The binder covered a mostly helical surface of a BEN domain-containing protein from Araneus ventricosus, where exposed hydrophobic side chains lay among charged and polar ones. It was a nanobody of 113 residues.

Target sequence: MKYRDLKKKYKLSKKNKEKVETENPDLVKIGQHLHIDKHRLALCRVTDFSKYTCDLMDVVFGRENLATSVLRGIKGTSKKVLDPNYVSDIQGHVACKFNVNVSLVRATMRNKLNSASKAVKCEKMQ

Starting nanobody: DVQLQASGGGSVQAGGSLRLSCVASQNIFSGSVSGWYRQVPGSQRERVALIVDDVTDYAGSVEGRFTISRDNAKNSIYLQMNNLKPEDSAVYYCRADGDEDYWGQGTQVTVSS

Predicted starting complex, target first:
């Protein structure tokens, strides 16, 4: 393959990558992996980190997934583990936005999962 | 309905210590983001210390001087405040933010130089 052909192929690949990003104007990138609808993100409560974390988890994972998932696999459970890349992206984003440590955000996410599991169990027992 | 009762405030000279207590009418601290905030008249409430499970977070201005703790058996959280400074003077509010968001009535801390 001649140098001129390789250079042309590189430019075309870069242009396609940039075009794909501009054709999704409603998506916001959070961290390394998450792409979130900007209008749904704008509806998340920003009054404090706890409420923002909980709303963001609803947007990213959905309430049904949250009710049946855990942050970390534990012996004796068949529950799904949330995507660790998305969990990490949420942790970093929230910690930076509100100036709180990452471990506090992770503990808040765990509490949200516990609450979501309880709510589904109560509904099913009816 | 859940009630939070803050106590332990008072007047103390700079360098002194106080221990704040917040008692809940039911067990709500073990499943919430709990902690202490403070407010000086004319300013917004500022985060002082938080606890979730056994993870703590402190404002930079109080780190190393204040310690938050939780006793689930007593439905209580505490704030041990050491080496108090005049700039720590404020109304201190406890909070439990879980399924519902609850605030205490506040307790005044006054540090004189």
């Amino acid at each position: 393959m001649k140098y001129r052909d390789l250079k042309k192929k590189y430019k075309l690949s870069k242009k396609n990558k940039e075009k794909v990003e501009t054709e999704n104007p409603d998506l916001v990138k959070i961290g390394q992996h998450l792409h979130i609808d900007k209008h749904r993100l704008a509806l998340c409560r920003v009054t404090d980190f706890s409420k923002y974390t909980c709303d963001l988890m609803d947007v990213v994972f959905g309430r049904e997934n949250l009710a049946t998932s855990v942050l970390r696999g534990i012996k004796g459970t068949s529950k799904k583990v949330l995507d660790p890349n998305y969990v990490s992206d949420i942790q970093g984003h929230v910690a930076c936005k509100f100036n709180v440590n990452v471990s506090l955000v992770r503990a808040t996410m765990r509490n949200k999962l516990n609450s979501a599991s309880k709510a589904v169990k109560c509904e099913k027992m009816q | 309905d859940v009630q939070l009762q803050a106590s332990g405030g008072g007047s103390v000279q700079a360098g002194g210590s106080l221990r704040l207590s917040c008692v809940a009418s039911q067990n709500i601290f073990s499943g919430s983001v709990s902690g202490w905030y403070r407010q000086v008249p004319g300013s917004q409430r500022e985060r002082v210390a938080l606890i979730v499970d056994d993870v703590t977070d402190y404002a930079g201005s109080v780190e190393g001087r204040f310690t938050i703790s939780r006793d689930n058996a007593k439905n209580s959280i505490y704030l041990q405040m050491n080496n108090l400074k005049p700039e720590d003077s404020a109304v201190y509010y406890c909070r439990a933010d879980g399924d519902e968001d609850y605030w205490g009535q506040g307790t005044q801390v006054t540090v004189s130089s």

Residues are numbered sequentially along each chain, not by an antibody scheme. All structures and binding changes here were computed from a model's assessment of each variant's interface, and none was measured.

At the start, the binder's CDR2 lay along the target's N101, S103, L104, A107 and R110. V33 of CDR1 touched the target's F49 and T108, while CDR3 faced its D48 and K51. Each trial mutated the working design, the best up to that point, and was compared with it.

## Trial 1: R95S

Following R95S in CDR3, the complex was predicted to be less stable. The arginine had formed a salt bridge with the target's D48, although it also sat near the like-charged K51. With serine, the binder could not be placed reliably. The bridge was probably worth more than the repulsion cost, and R95 stayed.

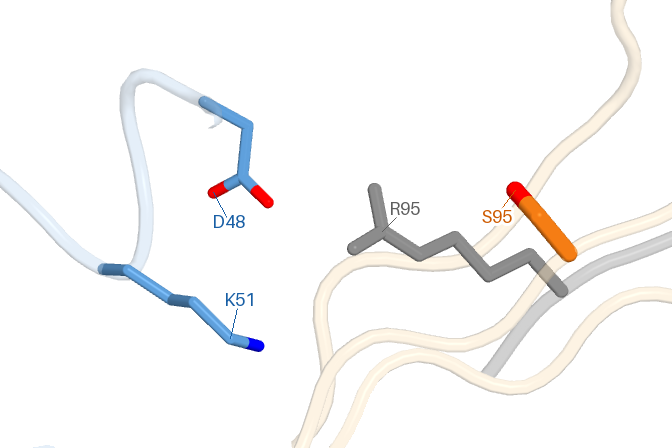
R95S beside the target's D48 and K51, with the old side chain gray, the new one orange and target residues blue. Dashes in these pictures mark polar contacts in a single prediction; some don't hold up in repeat predictions, and the text doesn't count them.

## Trial 2: D97F

Grafting D97F onto CDR3 greatly improved the predicted grip on the target. The aspartate had paired with the target's K51 but lay close to its acidic D48. Phenylalanine instead rested against the target's D48, F49 and S50, and the backbone of the binder's G98 gained a hydrogen bond to K51. Replacing a conflicted charge with a broad aromatic contact apparently outweighed several losses elsewhere. D97F entered the working design.

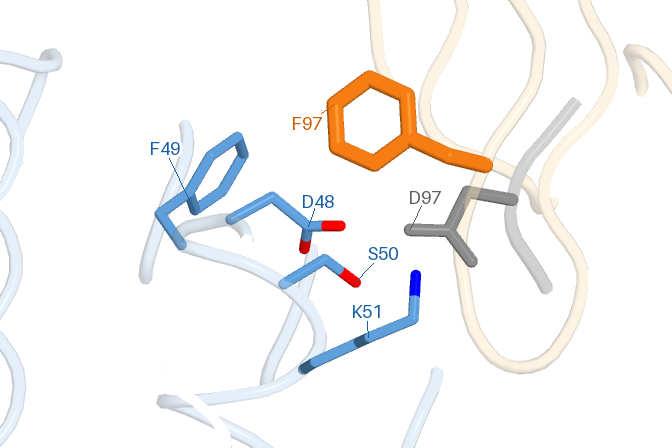
D97F with the target's D48, F49, S50 and K51.

## Trial 3: V52A

Bearing V52A in CDR2, the binder was expected to bind less strongly. Valine had nestled against the target's L104 and A107, which alanine only grazed, and neighbouring contacts rearranged. A single methyl group seemed too small to cover this hydrophobic patch, so valine was kept.

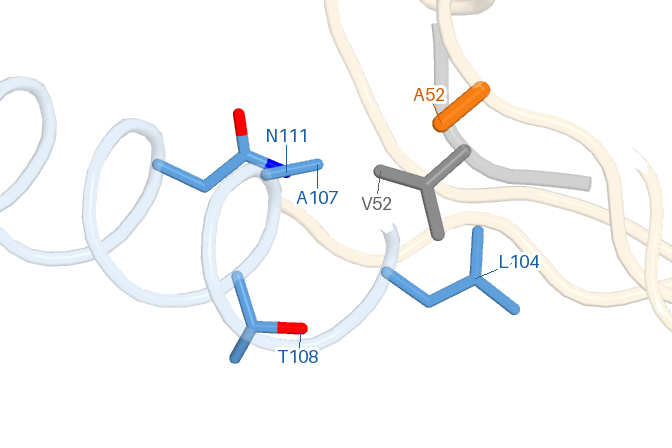
V52A with the target's L104, A107, T108 and N111.

## Trial 4: G31S

The prediction for G31S in CDR1 was reduced affinity. Glycine and serine alike made only glancing contact with the target's N111, so the contacts did not explain the loss. Glycine remained.

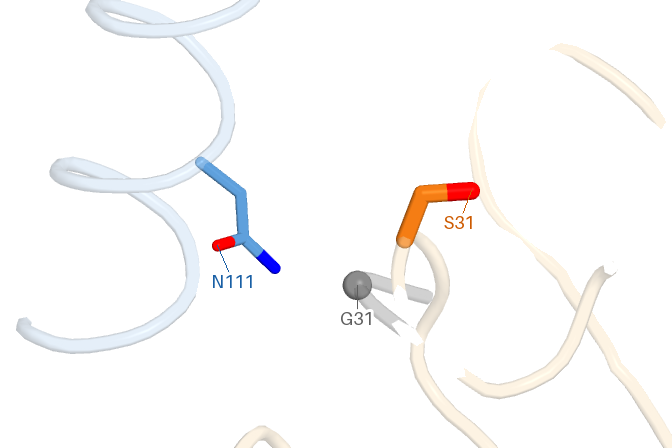
G31S beside the target's N111.

## Trial 5: F97L

Incorporating F97L in CDR3 sharply reduced predicted affinity. Leucine leaned on the target's K51 rather than covering D48, F49 and S50, and the backbone hydrogen bond from the binder's G98 disappeared. Hydrophobicity alone was evidently insufficient, suggesting that the flat ring mattered. F97 stayed.

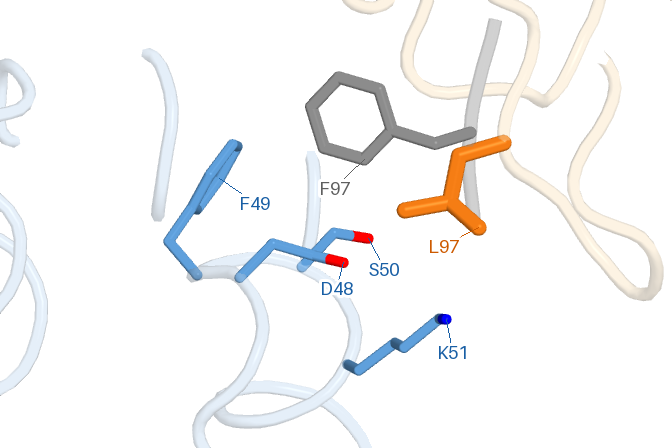
F97L with the target's D48, F49, S50 and K51.

## Trial 6: D101N

The thing to know about D101N in CDR3 was that it greatly weakened the modelled interaction. The aspartate had formed a salt bridge with the target's K51, despite lying near D48. Asparagine, similar in shape but neutral, held no consistent contact, and the binder's D53 also lost its bridge to the target's R110. The charge appeared important, and the mutation was dropped.

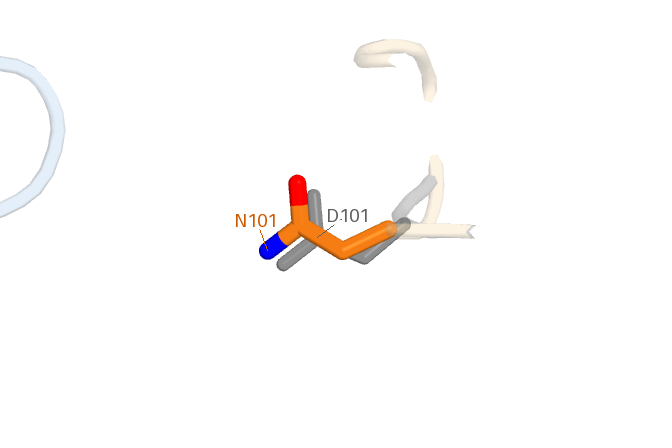
D101N with the old binder laid onto the new pose, where no target residue was close enough to draw.

## Trial 7: F97R

Following F97R in CDR3, the computed complex was much less stable. The ring's contacts with the target's D48, F49 and S50 gave way to an uncertain binding pose. Arginine might in principle have paired with D48, but it lacked the aromatic ring and brought positive charge near the target's K51. Phenylalanine was retained.

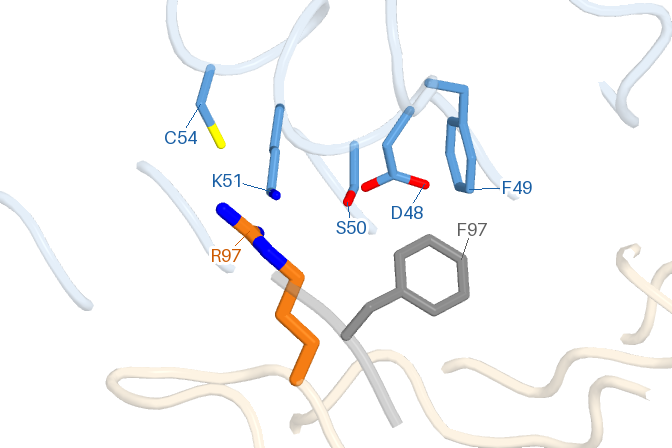
F97R with the target's D48, F49, S50, K51 and C54.

## Trial 8: V52I

Grafting V52I onto CDR2 improved the predicted grip. Isoleucine kept valine's contacts with the target's L104 and A107 and also reached T108. Together with the alanine result, this suggested that the site rewarded fuller hydrophobic coverage. V52I joined D97F in the working design.

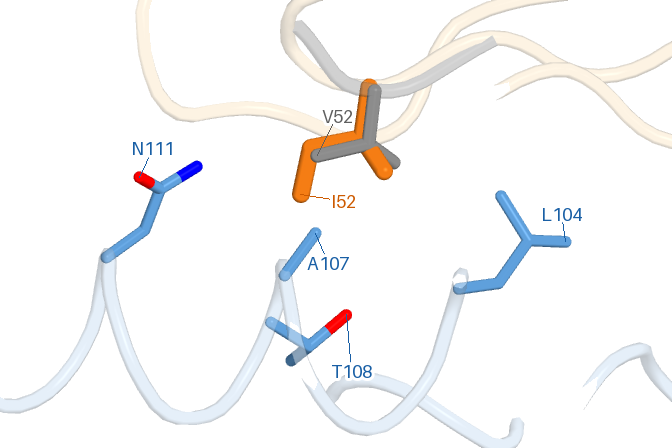
V52I with the target's L104, A107, T108 and N111.

## Trial 9: R95Y

Bearing R95Y in CDR3, the binder was predicted to bind far less strongly. Tyrosine could not reproduce the salt bridge to the target's D48, and no dependable pose emerged. Both a small and a large neutral replacement had now lost ground, pointing to a need for positive charge. R95 stayed.

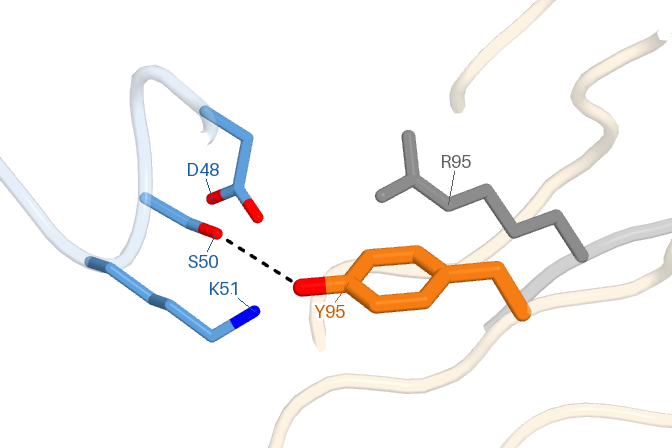
R95Y with the target's D48, S50 and K51.

## Trial 10: G98T

The computed verdict on G98T in CDR3 was lower affinity. Glycine's backbone had hydrogen-bonded to the target's K51, whereas threonine made no lasting contact. The binder's F97 also slipped off the target's D48 and F49, and new contacts elsewhere did not compensate. A branched side chain may have disturbed a loop shape that glycine allowed, and it was not adopted.

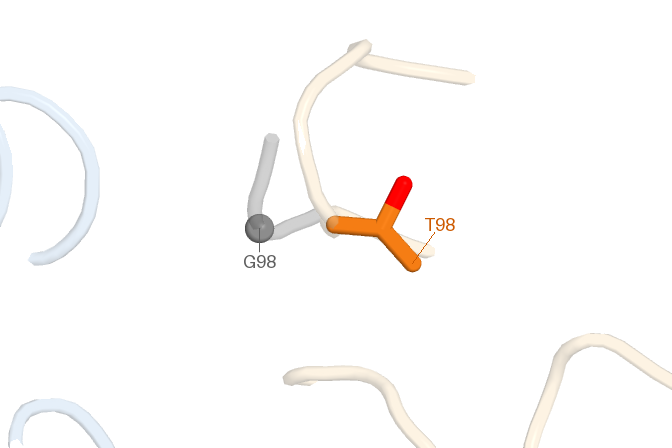
G98T with the old binder laid onto the new pose, where no target residue was close enough to draw.

## Trial 11: G31S

Incorporating G31S in CDR1, now alongside I52, again reduced predicted affinity. Serine, like glycine, merely brushed the target's N111. Contacts even appeared elsewhere, including a salt bridge from the binder's D99 to the target's R45, so the loss remained unexplained. Glycine was kept.

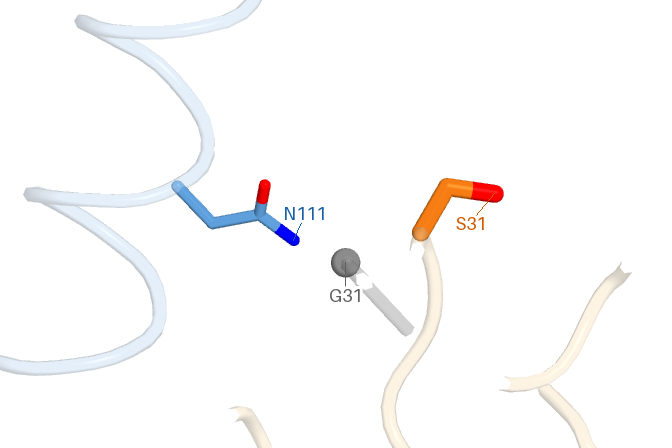
G31S beside the target's N111.

## Trial 12: V55A

The notable point about V55A in CDR2 was that it strengthened the modelled interaction. Alanine touched the target's S103 and L104 just as valine had, while the binder's D53 gained a hydrogen bond to the target's N111. The smaller side chain perhaps let the loop settle more favorably against the helix. V55A was carried forward.

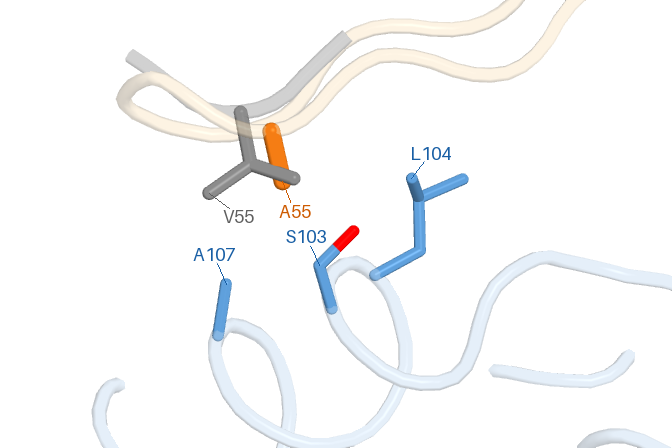
V55A with the target's S103, L104 and A107.

## Trial 13: D57S

Following D57S in CDR2, the complex was predicted to be far less stable. Aspartate had hydrogen-bonded to the backbone of the target's N101 and lain against N101 and L104. Serine kept only the L104 contact, and the binder's D53 and D101 lost their links to the target's N111 and K51, respectively. The carboxylate probably served as an anchor that the shorter serine could not replace. D57 stayed.

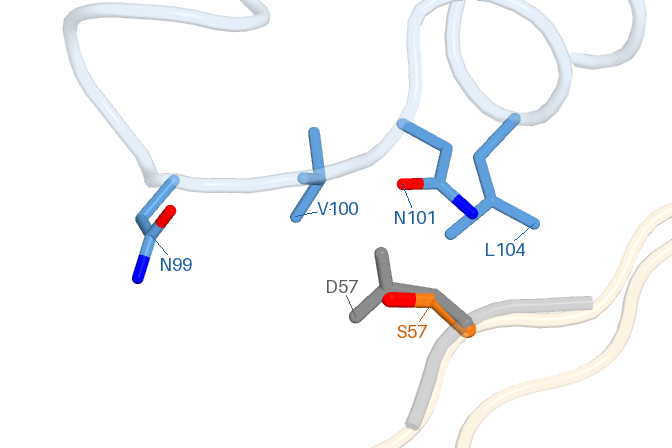
D57S with the target's N99, V100, N101 and L104.

## Trial 14: V33M

Grafting V33M onto CDR1 greatly loosened the expected grip. Valine had sat against the target's F49, but with methionine the binder's placement became unreliable. The longer side chain may have crowded the interface, though an uncertain pose could not establish that. Valine remained.

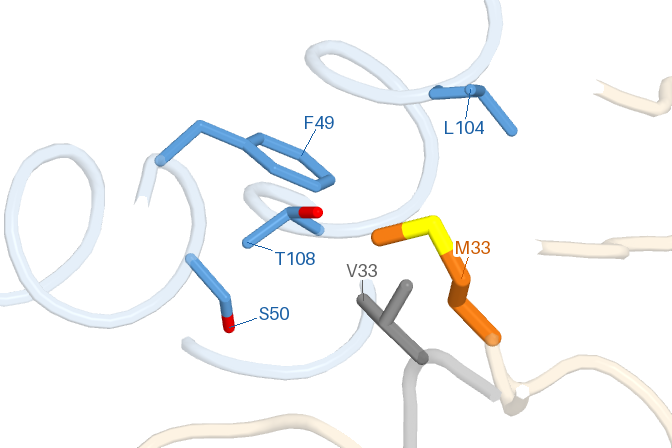
V33M with the target's F49, S50, L104 and T108.

## Trial 15: D101G

Bearing D101G in CDR3, the binder was expected to bind less strongly. Glycine scarcely reached the target's K51, so the salt bridge was gone. As with asparagine, relieving repulsion from the target's D48 apparently did not repay that loss, although glycine's penalty was milder. D101 was retained.

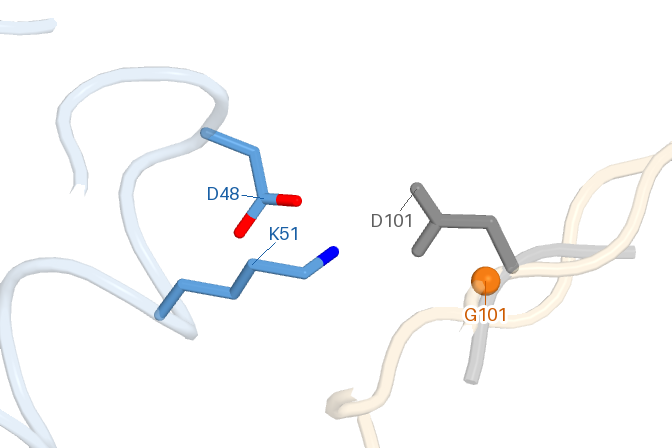
D101G with the target's D48 and K51.

## Trial 16: G98Y

The prediction for G98Y in CDR3 was much lower affinity. Tyrosine found the target's N111 and S115, but the backbone hydrogen bond to K51 vanished, and the binder's F97 lost touch with the target's D48. Threonine had cost those same contacts, which suggested that glycine helped position this loop. G98 stayed.

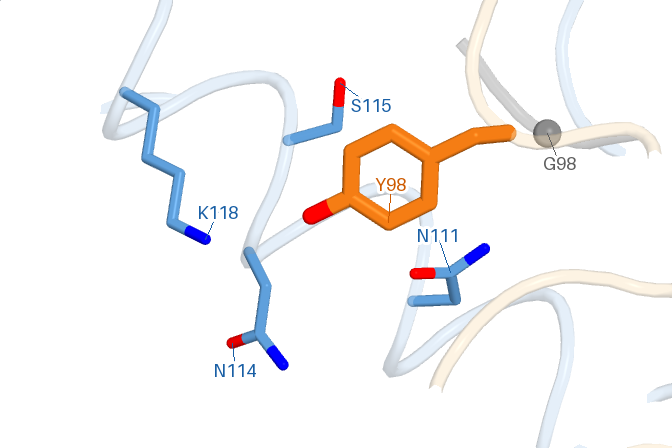
G98Y with the target's N111, N114, S115 and K118, the old binder laid onto the new pose.

## Trial 17: D53E

Incorporating D53E in CDR2 left predicted affinity about the same. Glutamate preserved the salt bridge to the target's R110 and the contact with A107. It gave up the hydrogen bond to N111 but lay more closely along R110, seemingly an even exchange. The working design kept aspartate.

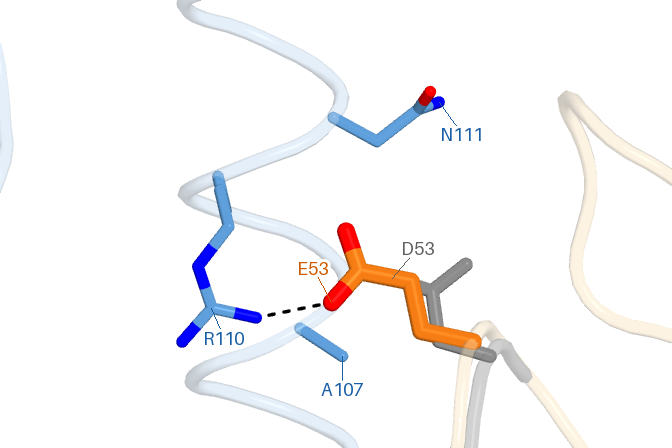
D53E with the target's A107, R110 and N111.

## What the target favored

The best design, reached in trial 12, combined V52I, V55A and D97F. Its interface was modelled with confidence, and it was predicted to bind far better than the starting nanobody.

Final nanobody: DVQLQASGGGSVQAGGSLRLSCVASQNIFSGSVSGWYRQVPGSQRERVALIIDDATDYAGSVEGRFTISRDNAKNSIYLQMNNLKPEDSAVYYCRAFGDEDYWGQGTQVTVSS

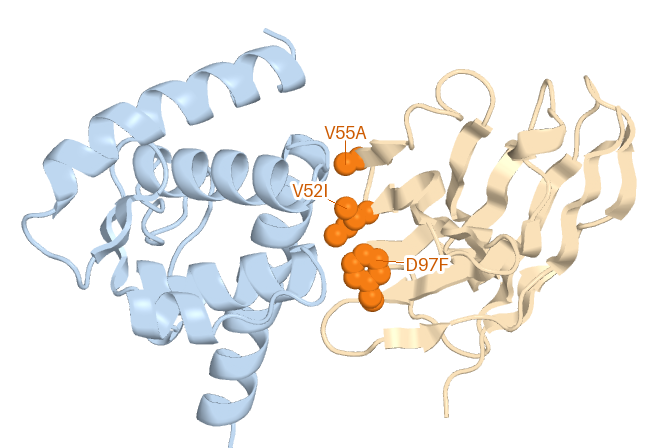
The final complex, with the target pale blue, the binder pale orange and the side chains that differ from the start as orange spheres.

The predictions favored hydrophobic side chains fitted to two patches. At binder position 97, phenylalanine covering the target's D48, F49 and S50 outperformed aspartate, leucine and arginine, while nearby position 33 preferred valine to methionine. Along the target's helix from S103 to T108, position 52 favored the larger isoleucine and position 55 the smaller alanine.

Around these patches, the predictions favored keeping the polar anchors: the binder's D57 for the target's N101 backbone, the binder's D101 for K51, and arginine at 95, although its bridge to the target's D48 was not evident in the final model. Either acid served at binder position 53, opposite the target's R110. The changes to avoid were neutral replacements at binder positions 57, 95 and 101, loss of the ring at 97, and side chains in place of the glycines at 31 and 98.